# Fitting a helical minibinder to Lactococcus lactoylglutathione lyase

The binder covers a patch of Lactococcus lactoylglutathione lyase where a loop runs out of a helix and alongside neighbouring strands. The surface mixes small and medium nonpolar side chains with exposed backbone groups.

Target sequence: MITLNVNSLVNAEIFWKTLGLEDEIALNEAPESVPQNLAVEVKHLKEIYDKVVDLGLALSPITATADHRQLFSFVGPEGNLFILIEQEQK

Starting minibinder, 89 residues: SERREDIEEYKEWIENFRAHVERFLERASKMPKEVRRRYLQNIMLVLEMGAEMVLEKLGDDDEDDADEVEEIFEEIEEVLEILEKAYNQ

In silico complex, binder last:
């Protein structure tokens, strides 16, 4: 589980719950923290991508890695850089 | 065709990206400078990742759509210049 420093705990909880990722990221309230760069493995990448588009955030298009996992990146509401990579299914 | 769909997707992508950058810059002066610069760095990184994807998908084709592809890259370069200016202020 990855820990993310956030300026607003309430807003961050809403944001990550909106993406359906509240169980993938632990939140620590740290006002005025500098933005971080984080990579997160996720299920259902396309659904999350569509939600990020609907939120109007800066994002890359979806691409595939050499091992055929899809990924994209985006800048979160507090300026953190996230790279989301689709989990392989067992 | 898949190439035509990709061109339309990337045109829409960069148009939306530019709109986000313009909205962000309207509010950027209210941020602490260190936070603003890091935010801008991350926006530029995402733009560069997107540009690499466009280049990989469309960059080695000399078909009839060359002007449209060039327009996408020109827009990307314009947005990057806007971001670089803001970063150096």
């Amino acid at each position: 589980m990855i820990t993310l420093n956030v300026n607003s705990l309430v807003n961050a909880e809403i944001f990550w719950k909106t993406l359906g990722l509240e169980d993938e990221i632990a939140l620590n309230e740290a006002p005025e923290s500098v933005p971080q760069n984080l990579a997160v493995e996720v299920k259902h990448l396309k659904e999350i991508y569509d939600k990020v588009v609907d939120l109007g955030l800066a994002l890359s298009p979806i691409t595939a890695t050499a091992d055929h996992r899809q990924l994209f990146s985006f800048v979160g509401p507090e300026g953190n850089l996230f790279i989301l990579i689709e989990q392989e299914q067992k | 065709s898949e190439r035509r769909e990709d061109i339309e997707e990337y045109k829409e992508w960069i148009e939306n990206f530019r709109a986000h950058v313009e909205r962000f810059l309207e509010r950027a002066s209210k941020m602490p400078k260190e936070v603003r610069r890091r935010y801008l760095q991350n926006i530029m990184l995402v733009l560069e990742m997107g540009a690499e994807m466009v280049l990989e998908k469309l960059g080695d084709d000399d078909e009839d759509d060359a002007d449209e592809v060039e327009e996408i890259f020109e827009e990307i370069e314009e947005v990057l210049e806007i971001l670089e200016k803001a970063y150096n202020q």

The binder's first helix lays Tyr10, Trp13, Phe17 and His20 along the target loop from Gly56 to Pro61. Its second helix crosses the strands at target Ser73, Val75 and Leu81 and reaches the turn around Gly79. All structures and binding outcomes here are computed predictions, not measurements.

Each variant is made from the best design so far, the baseline, and compared with it. Changed residues always belong to the binder.

## Phenylalanine 17 to arginine, tyrosine 39 to histidine

Phe17 rests on target Ala58. Tyr39 covers target Val75, Glu78 and Gly79 and hydrogen bonds to the backbone of Gly76 and Pro77. The model says these changes greatly weaken the interface, so the baseline stays.

Arg17 bonds to the backbone of target Leu57 and touches Leu59, while His39 keeps only Gly79. A charge beside nonpolar residues is plausibly costly, though either change could be responsible.

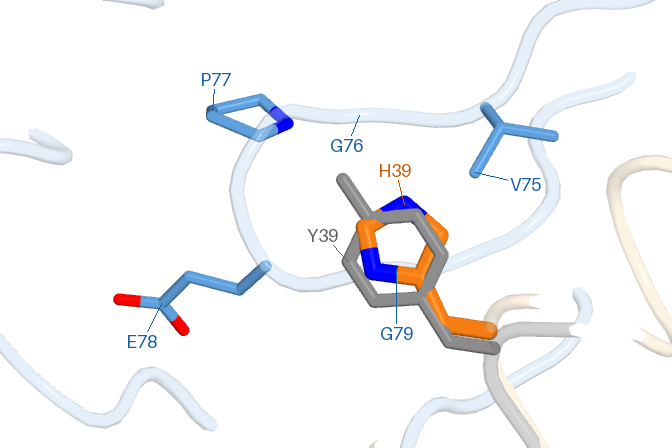
Tyrosine 39 to histidine beside target Val75 through Gly79, with the old side chain gray, the new one orange and target residues blue. Here and below, any dashes link polar atoms that lie close in one sampled model; some don't hold up in repeat predictions, and the text doesn't count them.

## Glutamate 9 to tyrosine, asparagine 16 to tyrosine

Neither Glu9 nor Asn16 has a steady partner on the target. For this pair, predicted binding is higher, and the variant becomes the baseline.

Tyr9 lies against target Pro61 and hydrogen bonds to Tyr49 and the Ile62 backbone. Tyr16 covers target Val53, Gly56, Leu57 and Leu59 and bonds to the Leu57 backbone. Tyrosine probably suits this surface by offering both a ring for nonpolar packing and a hydroxyl for exposed backbone, but the gain cannot be divided between the two.

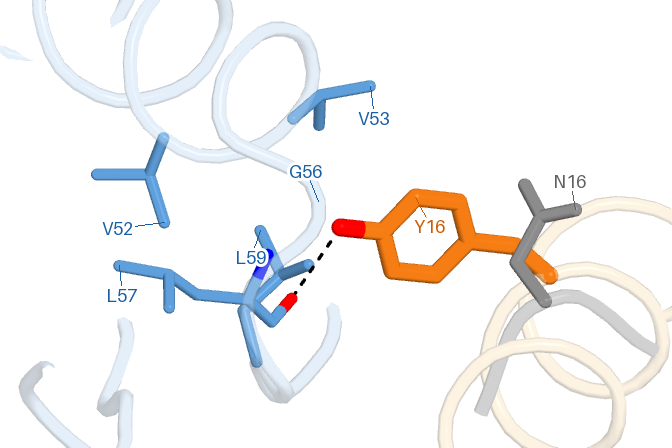
Asparagine 16 to tyrosine beside target Val53, Gly56, Leu57 and Leu59.

## Tyrosine 10 to glutamine, asparagine 42 to leucine

Tyr10 leans on target Pro61, while Asn42 touches target Val75 and bonds to the Gly79 backbone. With both replaced, the binder is expected to bind far less tightly, and the changes are dropped.

The model cannot place this variant reliably. Leucine cannot supply the amide's hydrogen bond and glutamine offers less nonpolar surface than a ring, so either loss may matter.

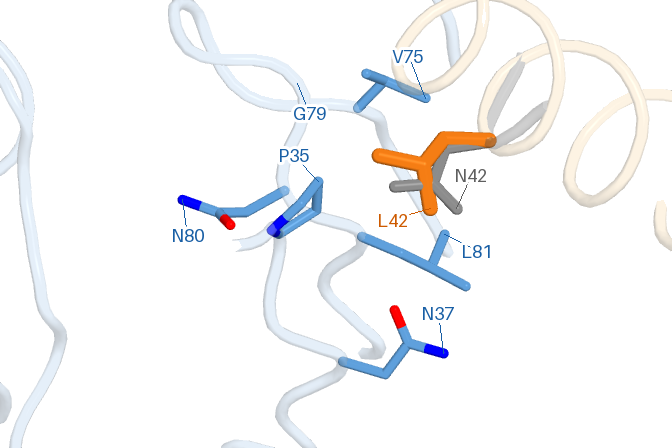
Asparagine 42 to leucine, overlaid on the earlier pose near target Asn37, Val75, Gly79 and Leu81.

## Tryptophan 13 to leucine, arginine 38 to histidine

Trp13 spans target Ser60 and Pro61 and bonds to the Leu59 backbone, and Arg38 touches target Pro35. In predicted binding, these changes make the binder far inferior to the baseline, which stands.

No dependable bound arrangement emerges. Leucine lacks both the broad face and the NH donor of the indole, a plausible explanation, although His38 may contribute.

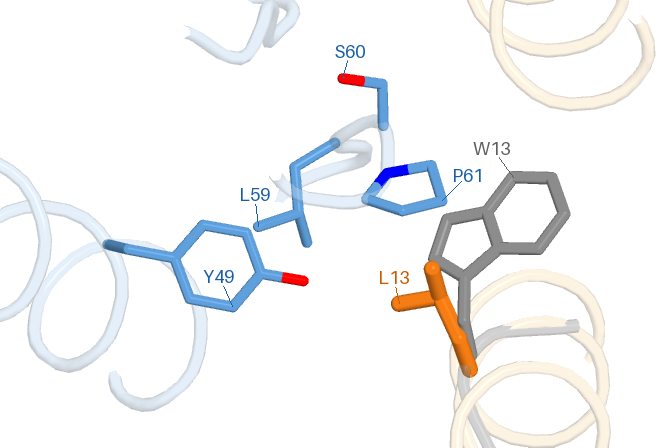
Tryptophan 13 to leucine, overlaid on the earlier pose near target Leu59, Ser60 and Pro61.

## Tyrosine 10 to leucine, tyrosine 39 to glutamate

Tyr10 contacts target Pro61, and Tyr39 lies across the target's Val75 to Gly79 segment, bonding to its backbone. The model says the pair leaves the interface about as strong, and the baseline is kept.

Leu10 still meets target Pro61, suggesting that a nonpolar side chain suffices there. Glu39 touches target Val75 and Gly79 without the backbone bonds, which therefore look dispensable, though new contacts from binder Tyr16 and Met53 may compensate.

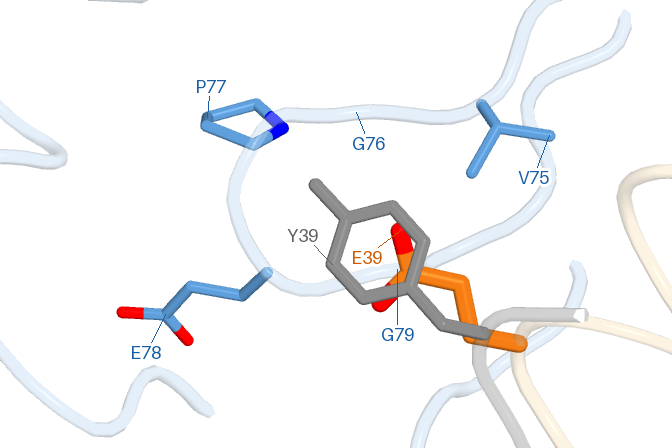
Tyrosine 39 to glutamate beside target Val75 through Gly79.

## Tyrosine 16 to glutamine, asparagine 42 to glycine

Tyr16 covers the target patch around Val53 and Leu57, while Asn42 meets target Val75 and the Gly79 backbone. For these changes, computed binding is much lower, and neither is kept.

The binder's placement becomes uncertain. Removing packing and a hydrogen bond from each helix at once probably costs too much, and glycine may also loosen the second helix.

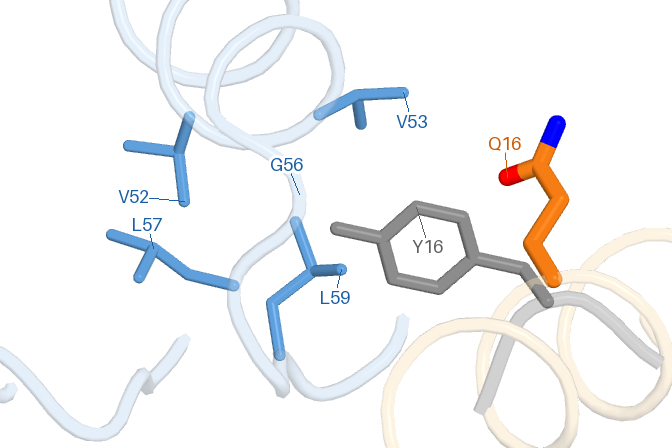
Tyrosine 16 to glutamine with target Val53, Gly56, Leu57 and Leu59.

## Tyrosine 16 to tryptophan, methionine 49 to histidine

Tyr16 reaches target Val53 and bonds to the Leu57 backbone, and Met49 rests on target Ser73. With these changes, the binder is expected to bind less tightly, so the baseline holds.

Trp16 covers target Gly56 through Leu59 but gives up Val53 and the backbone bond, while His49 hydrogen bonds to target Ser73. A larger ring may be a poor trade for tyrosine's hydroxyl, but the histidine could also be at fault.

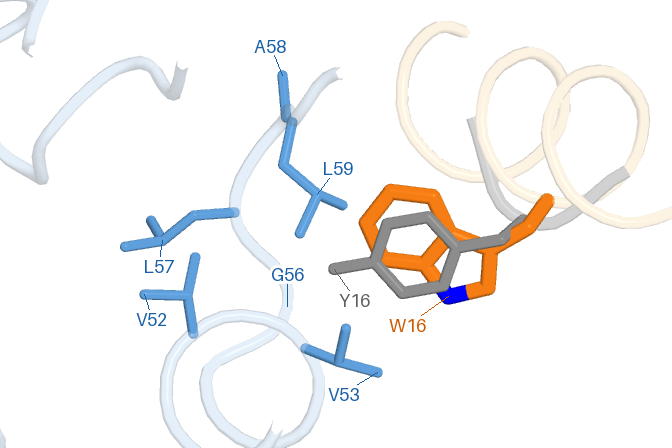
Tyrosine 16 to tryptophan beside target Val53 and Gly56 through Leu59.

## Phenylalanine 17 to valine

Phe17 sits against target Ala58 and Leu59. As modelled, valine makes the binder superior to the baseline in binding, and it is carried forward.

Val17 only grazes target Leu59. Binder Arg38 gains contact with target Gly79, while binder Ile43 loses target Val75. These contacts do not readily explain the gain; perhaps a smaller side chain lets the helices settle more comfortably over the loop.

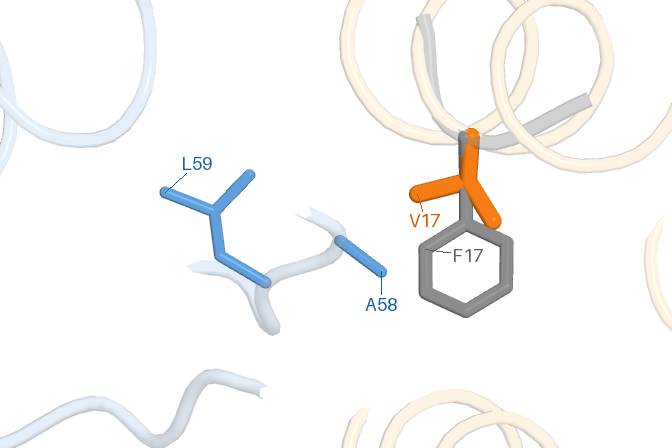
Phenylalanine 17 to valine beside target Ala58 and Leu59.

## Asparagine 42 to arginine, methionine 53 to glutamine

Asn42 now touches target Val75 and Leu81 and bonds to the Gly79 backbone. Met53 lies on target Pro61 and Thr63. The model says this pair weakens the interface, and it is set aside.

Both new residues keep the packing partners, but Arg42 bonds to target Asn37 instead of Gly79, and binder Arg38 loses its bond to the target Glu78 backbone. The longer side chain may disturb the fit at this turn.

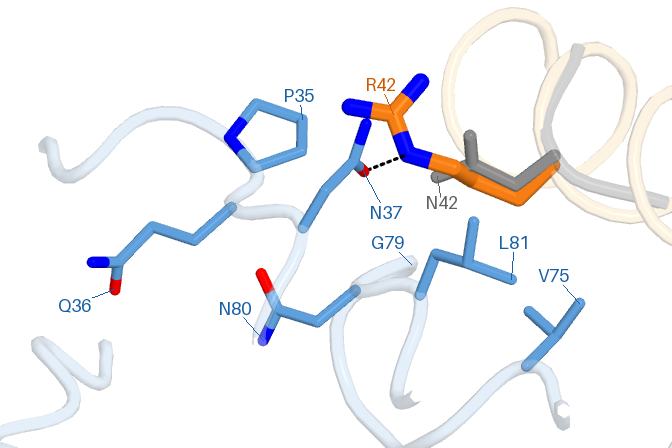
Asparagine 42 to arginine among target Asn37, Val75, Gly79 and Leu81.

## Tyrosine 16 to lysine, glycine 50 to asparagine

Tyr16 covers its patch and bonds to the backbone of target Val53 and Leu57, while Gly50 just brushes target Pro61. For this variant, predicted binding is much lower, and the baseline stays.

Lys16 retains only target Gly56 and adds a bond to the Asp54 backbone, and Asn50 bonds to the target Leu59 backbone. Contacts shift along the second helix, with binder Val46 leaving target Ser73. Losing the ring, adding bulk at position 50, or both may displace the binder.

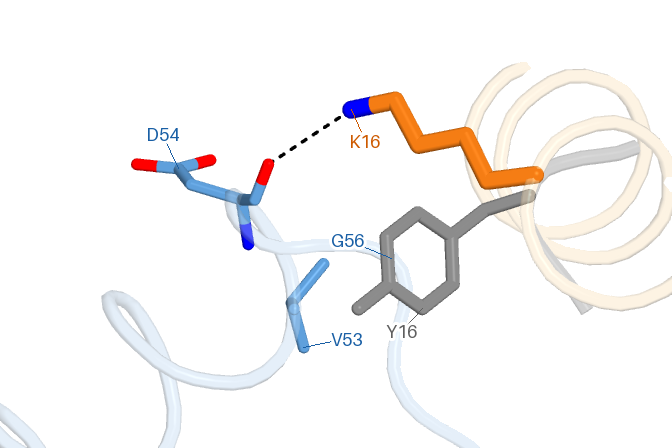
Tyrosine 16 to lysine near target Val53, Asp54 and Gly56, with the old binder overlaid on the new pose.

## Glycine 50 to leucine, methionine 53 to isoleucine

Gly50 skims target Pro61, and Met53 contacts that proline and target Thr63. With these changes, the binder is expected to bind much less tightly, and both are discarded.

The model finds no convincing way to seat it. Both variants that give position 50 a side chain fare badly, suggesting that the helix needs clearance here, though each carries a second change.

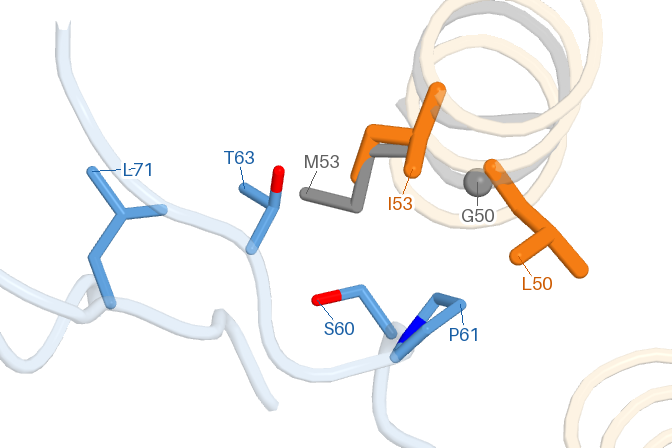
Glycine 50 to leucine and methionine 53 to isoleucine, overlaid on the earlier pose near target Ser60, Pro61, Thr63 and Leu71.

## Aspartate 67 to glycine

Asp67, in the third helix, makes no lasting target contact. In predicted binding, the change leaves the binder on par with the baseline, and it is not adopted. Gly67 has no steady partner either, which probably explains the indifference.

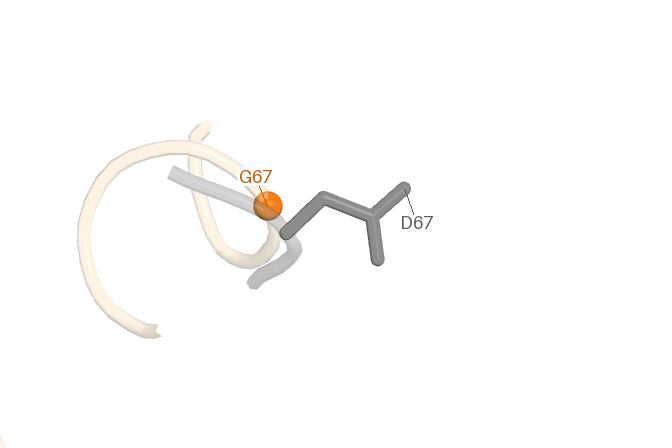
Aspartate 67 to glycine, with no target residue near enough to draw.

## Asparagine 42 to arginine, valine 46 to alanine

Asn42 engages target Val75, Gly79 and Leu81. Val46 bridges the target's loop, at Leu59 and Ser60, and its strand, at Ser73 and Phe74. The model says the pair severely weakens the interface, so the baseline stands.

No trustworthy complex is predicted. The earlier Arg42 variant stays seated, so the further damage plausibly comes from alanine leaving a gap in the middle of the interface.

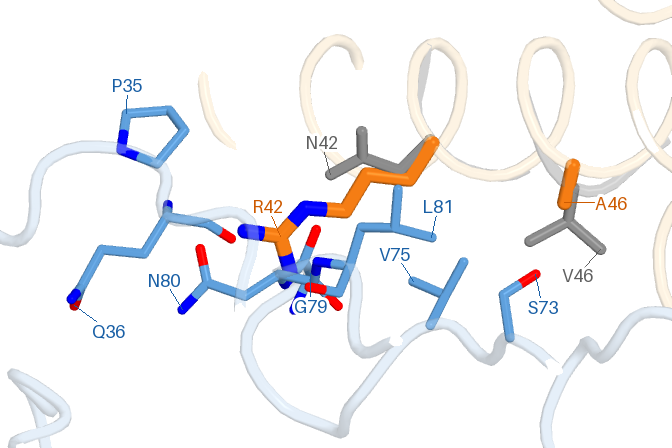
Asparagine 42 to arginine and valine 46 to alanine, overlaid on the earlier pose near target Ser73, Val75, Gly79 and Leu81.

## Methionine 53 to glutamine

Met53 lies against target Pro61 and Thr63. For this change alone, computed binding is about steady, and the baseline keeps methionine.

Gln53 retains target Thr63, while binder Val46 loses target Phe74. The position seems to tolerate a polar side chain of similar length, which points to Arg42 as the liability when those two changes come together.

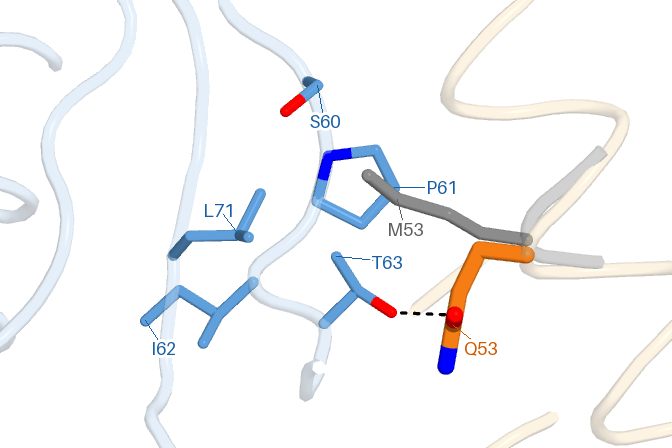
Methionine 53 to glutamine beside target Ser60 through Thr63.

## Isoleucine 43 to valine, methionine 53 to glutamine

Ile43 touches target Ala58, and Met53 touches target Pro61 and Thr63. With both changed, the binder is expected to bind more tightly, and this becomes the baseline.

Val43 meets target Ala58 and Val75, while Gln53 keeps methionine's partners and bonds to the target Pro61 backbone. Binder Phe24 gains target Leu57 and Ala58, although binder Tyr9 and His20 each lose a hydrogen bond. Since Gln53 alone is neutral, Val43 makes the difference, at least in its company. Trimming the side chain may allow closer seating.

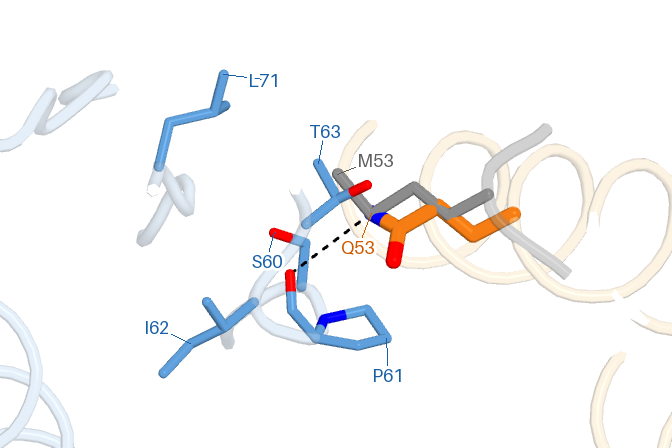
Methionine 53 to glutamine in this variant, with target Pro61, Ile62, Thr63 and Leu71.

## Arginine 23 to lysine, asparagine 42 to arginine

Arg23 has no regular target contact, whereas Asn42 touches target Val75 and Leu81 and bonds to the Gly79 backbone. In modelled binding, the pair makes the binder inferior to the baseline, which remains.

Lys23 only skims target Leu55 and Gly56. Arg42 again trades target Gly79 for Asn37, and binder Arg27, Val35 and Met49 lose contacts, so arginine's bulk is the likelier cause.

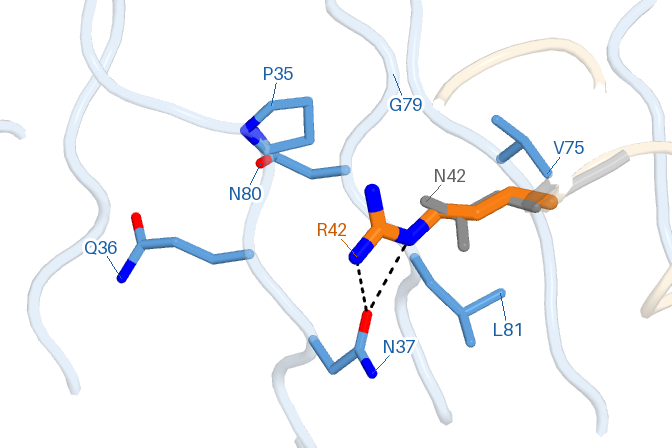
Asparagine 42 to arginine near target Pro35, Asn37, Val75 and Gly79.

## Glutamate 22 to proline, arginine 23 to lysine

Neither Glu22 nor Arg23 consistently touches the target. The model says these changes leave the interface essentially intact, and the baseline is unchanged.

Pro22 finds no partner, and Lys23 bonds to the target Leu55 backbone with no evident net benefit. Proline usually strains a helix, so its tolerance here should not be generalized.

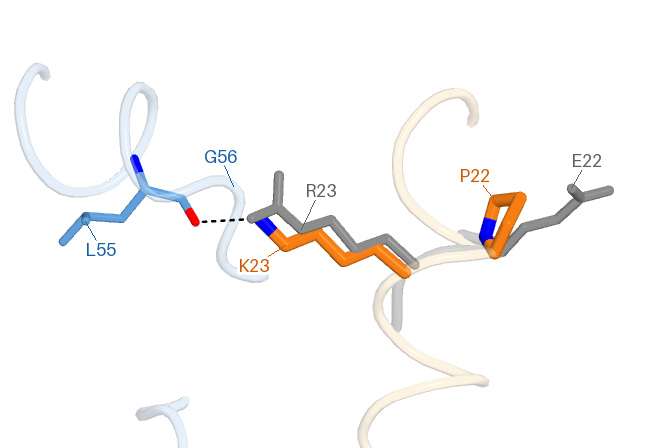
Glutamate 22 to proline and arginine 23 to lysine with target Leu55 and Gly56.

## Arginine 36 to lysine

Arg36, in the second helix, has no steady target partner. For this conservative change, predicted binding is lower, and arginine stays.

Lys36 has no partner either, but binder Phe24 leaves target Leu57 and Ala58, while binder Tyr9 and His20 regain their earlier hydrogen bonds. The binder appears to slip back toward its previous seating, for reasons the contacts do not reveal.

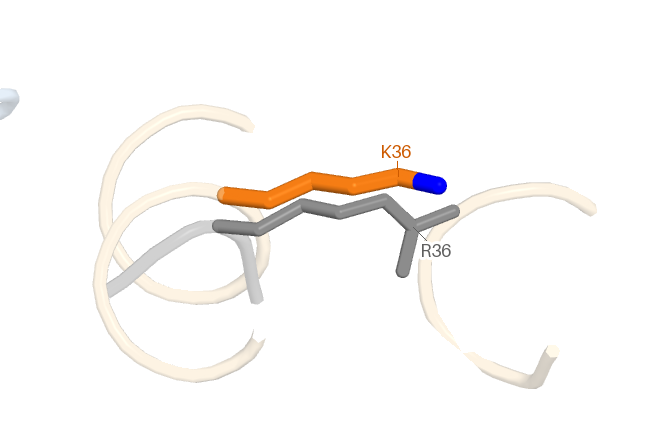
Arginine 36 to lysine, with no target residue near enough to draw.

## Valine 17 to methionine, asparagine 42 to arginine

Val17 lightly touches target Leu59, and Asn42 engages target Val75, Leu81 and the Gly79 backbone. With these changes, the binder is expected to bind less tightly, and neither is kept.

Met17 reaches target Ala58, and Arg42 bonds to both target Asn37 and the Gly79 backbone. Binder Arg27 and Val35 nonetheless lose target Pro77 and Pro35, respectively. Keeping the Gly79 bond is evidently not enough, and extra bulk at either position may hold the binder off.

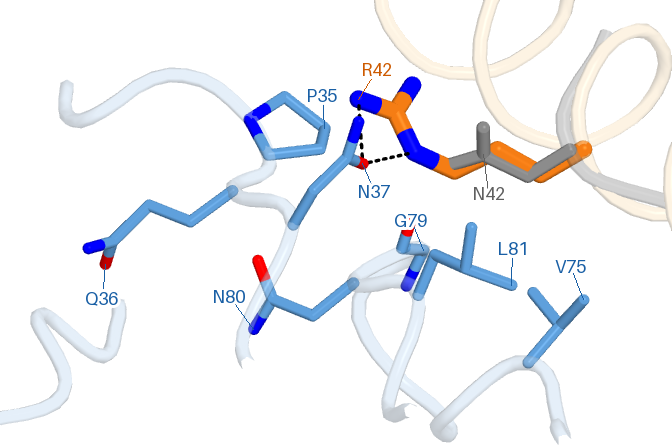
Asparagine 42 to arginine beside target Pro35, Asn37, Gly79 and Leu81.

## The final design and what the target wants

The best design combines glutamate 9 to tyrosine, asparagine 16 to tyrosine, phenylalanine 17 to valine, isoleucine 43 to valine and methionine 53 to glutamine. It is predicted to bind far better than the start, with a confidently modelled interface.

Final sequence: SERREDIEYYKEWIEYVRAHVERFLERASKMPKEVRRRYLQNVMLVLEMGAEQVLEKLGDDDEDDADEVEEIFEEIEEVLEILEKAYNQ

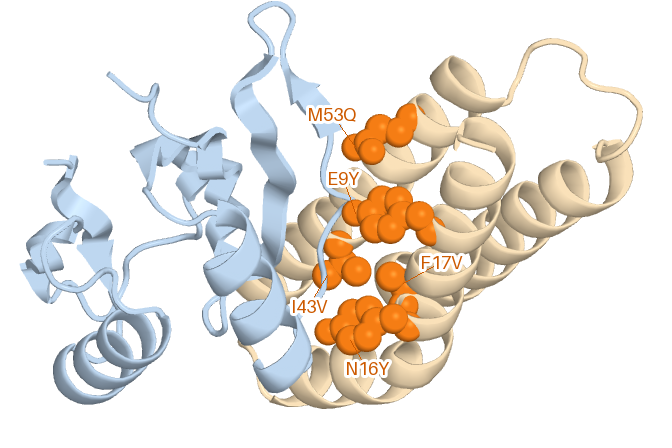
The final complex, with the target pale blue, the binder pale orange and side chains that differ from the start as orange spheres.

Along the target loop from Gly56 to Ile62, the predictions favor aromatic side chains that both pack and hydrogen bond to backbone: binder Tyr9, Trp13 and Tyr16. On the second helix they favor Val46 between the target's loop and strand, and the short amide of Asn42 at target Gly79. Much of this evidence comes from paired changes, so the individual roles are inferred.

Near target Ala58 and Leu59, they favor compact nonpolar residues, with valine at binder positions 17 and 43. Position 53 accepts methionine or glutamine, and leucine at 10 is tolerated together with glutamate at 39.

The predictions argue against arginine at 42, long side chains at 17, lysine at 36 and, less certainly, any side chain at 50, a smaller residue at 13 or 46, or replacing Tyr16. Overall, they favor broad rings along the loop and compact side chains where the helices come closest, and an added hydrogen bond does not appear to rescue a poor fit.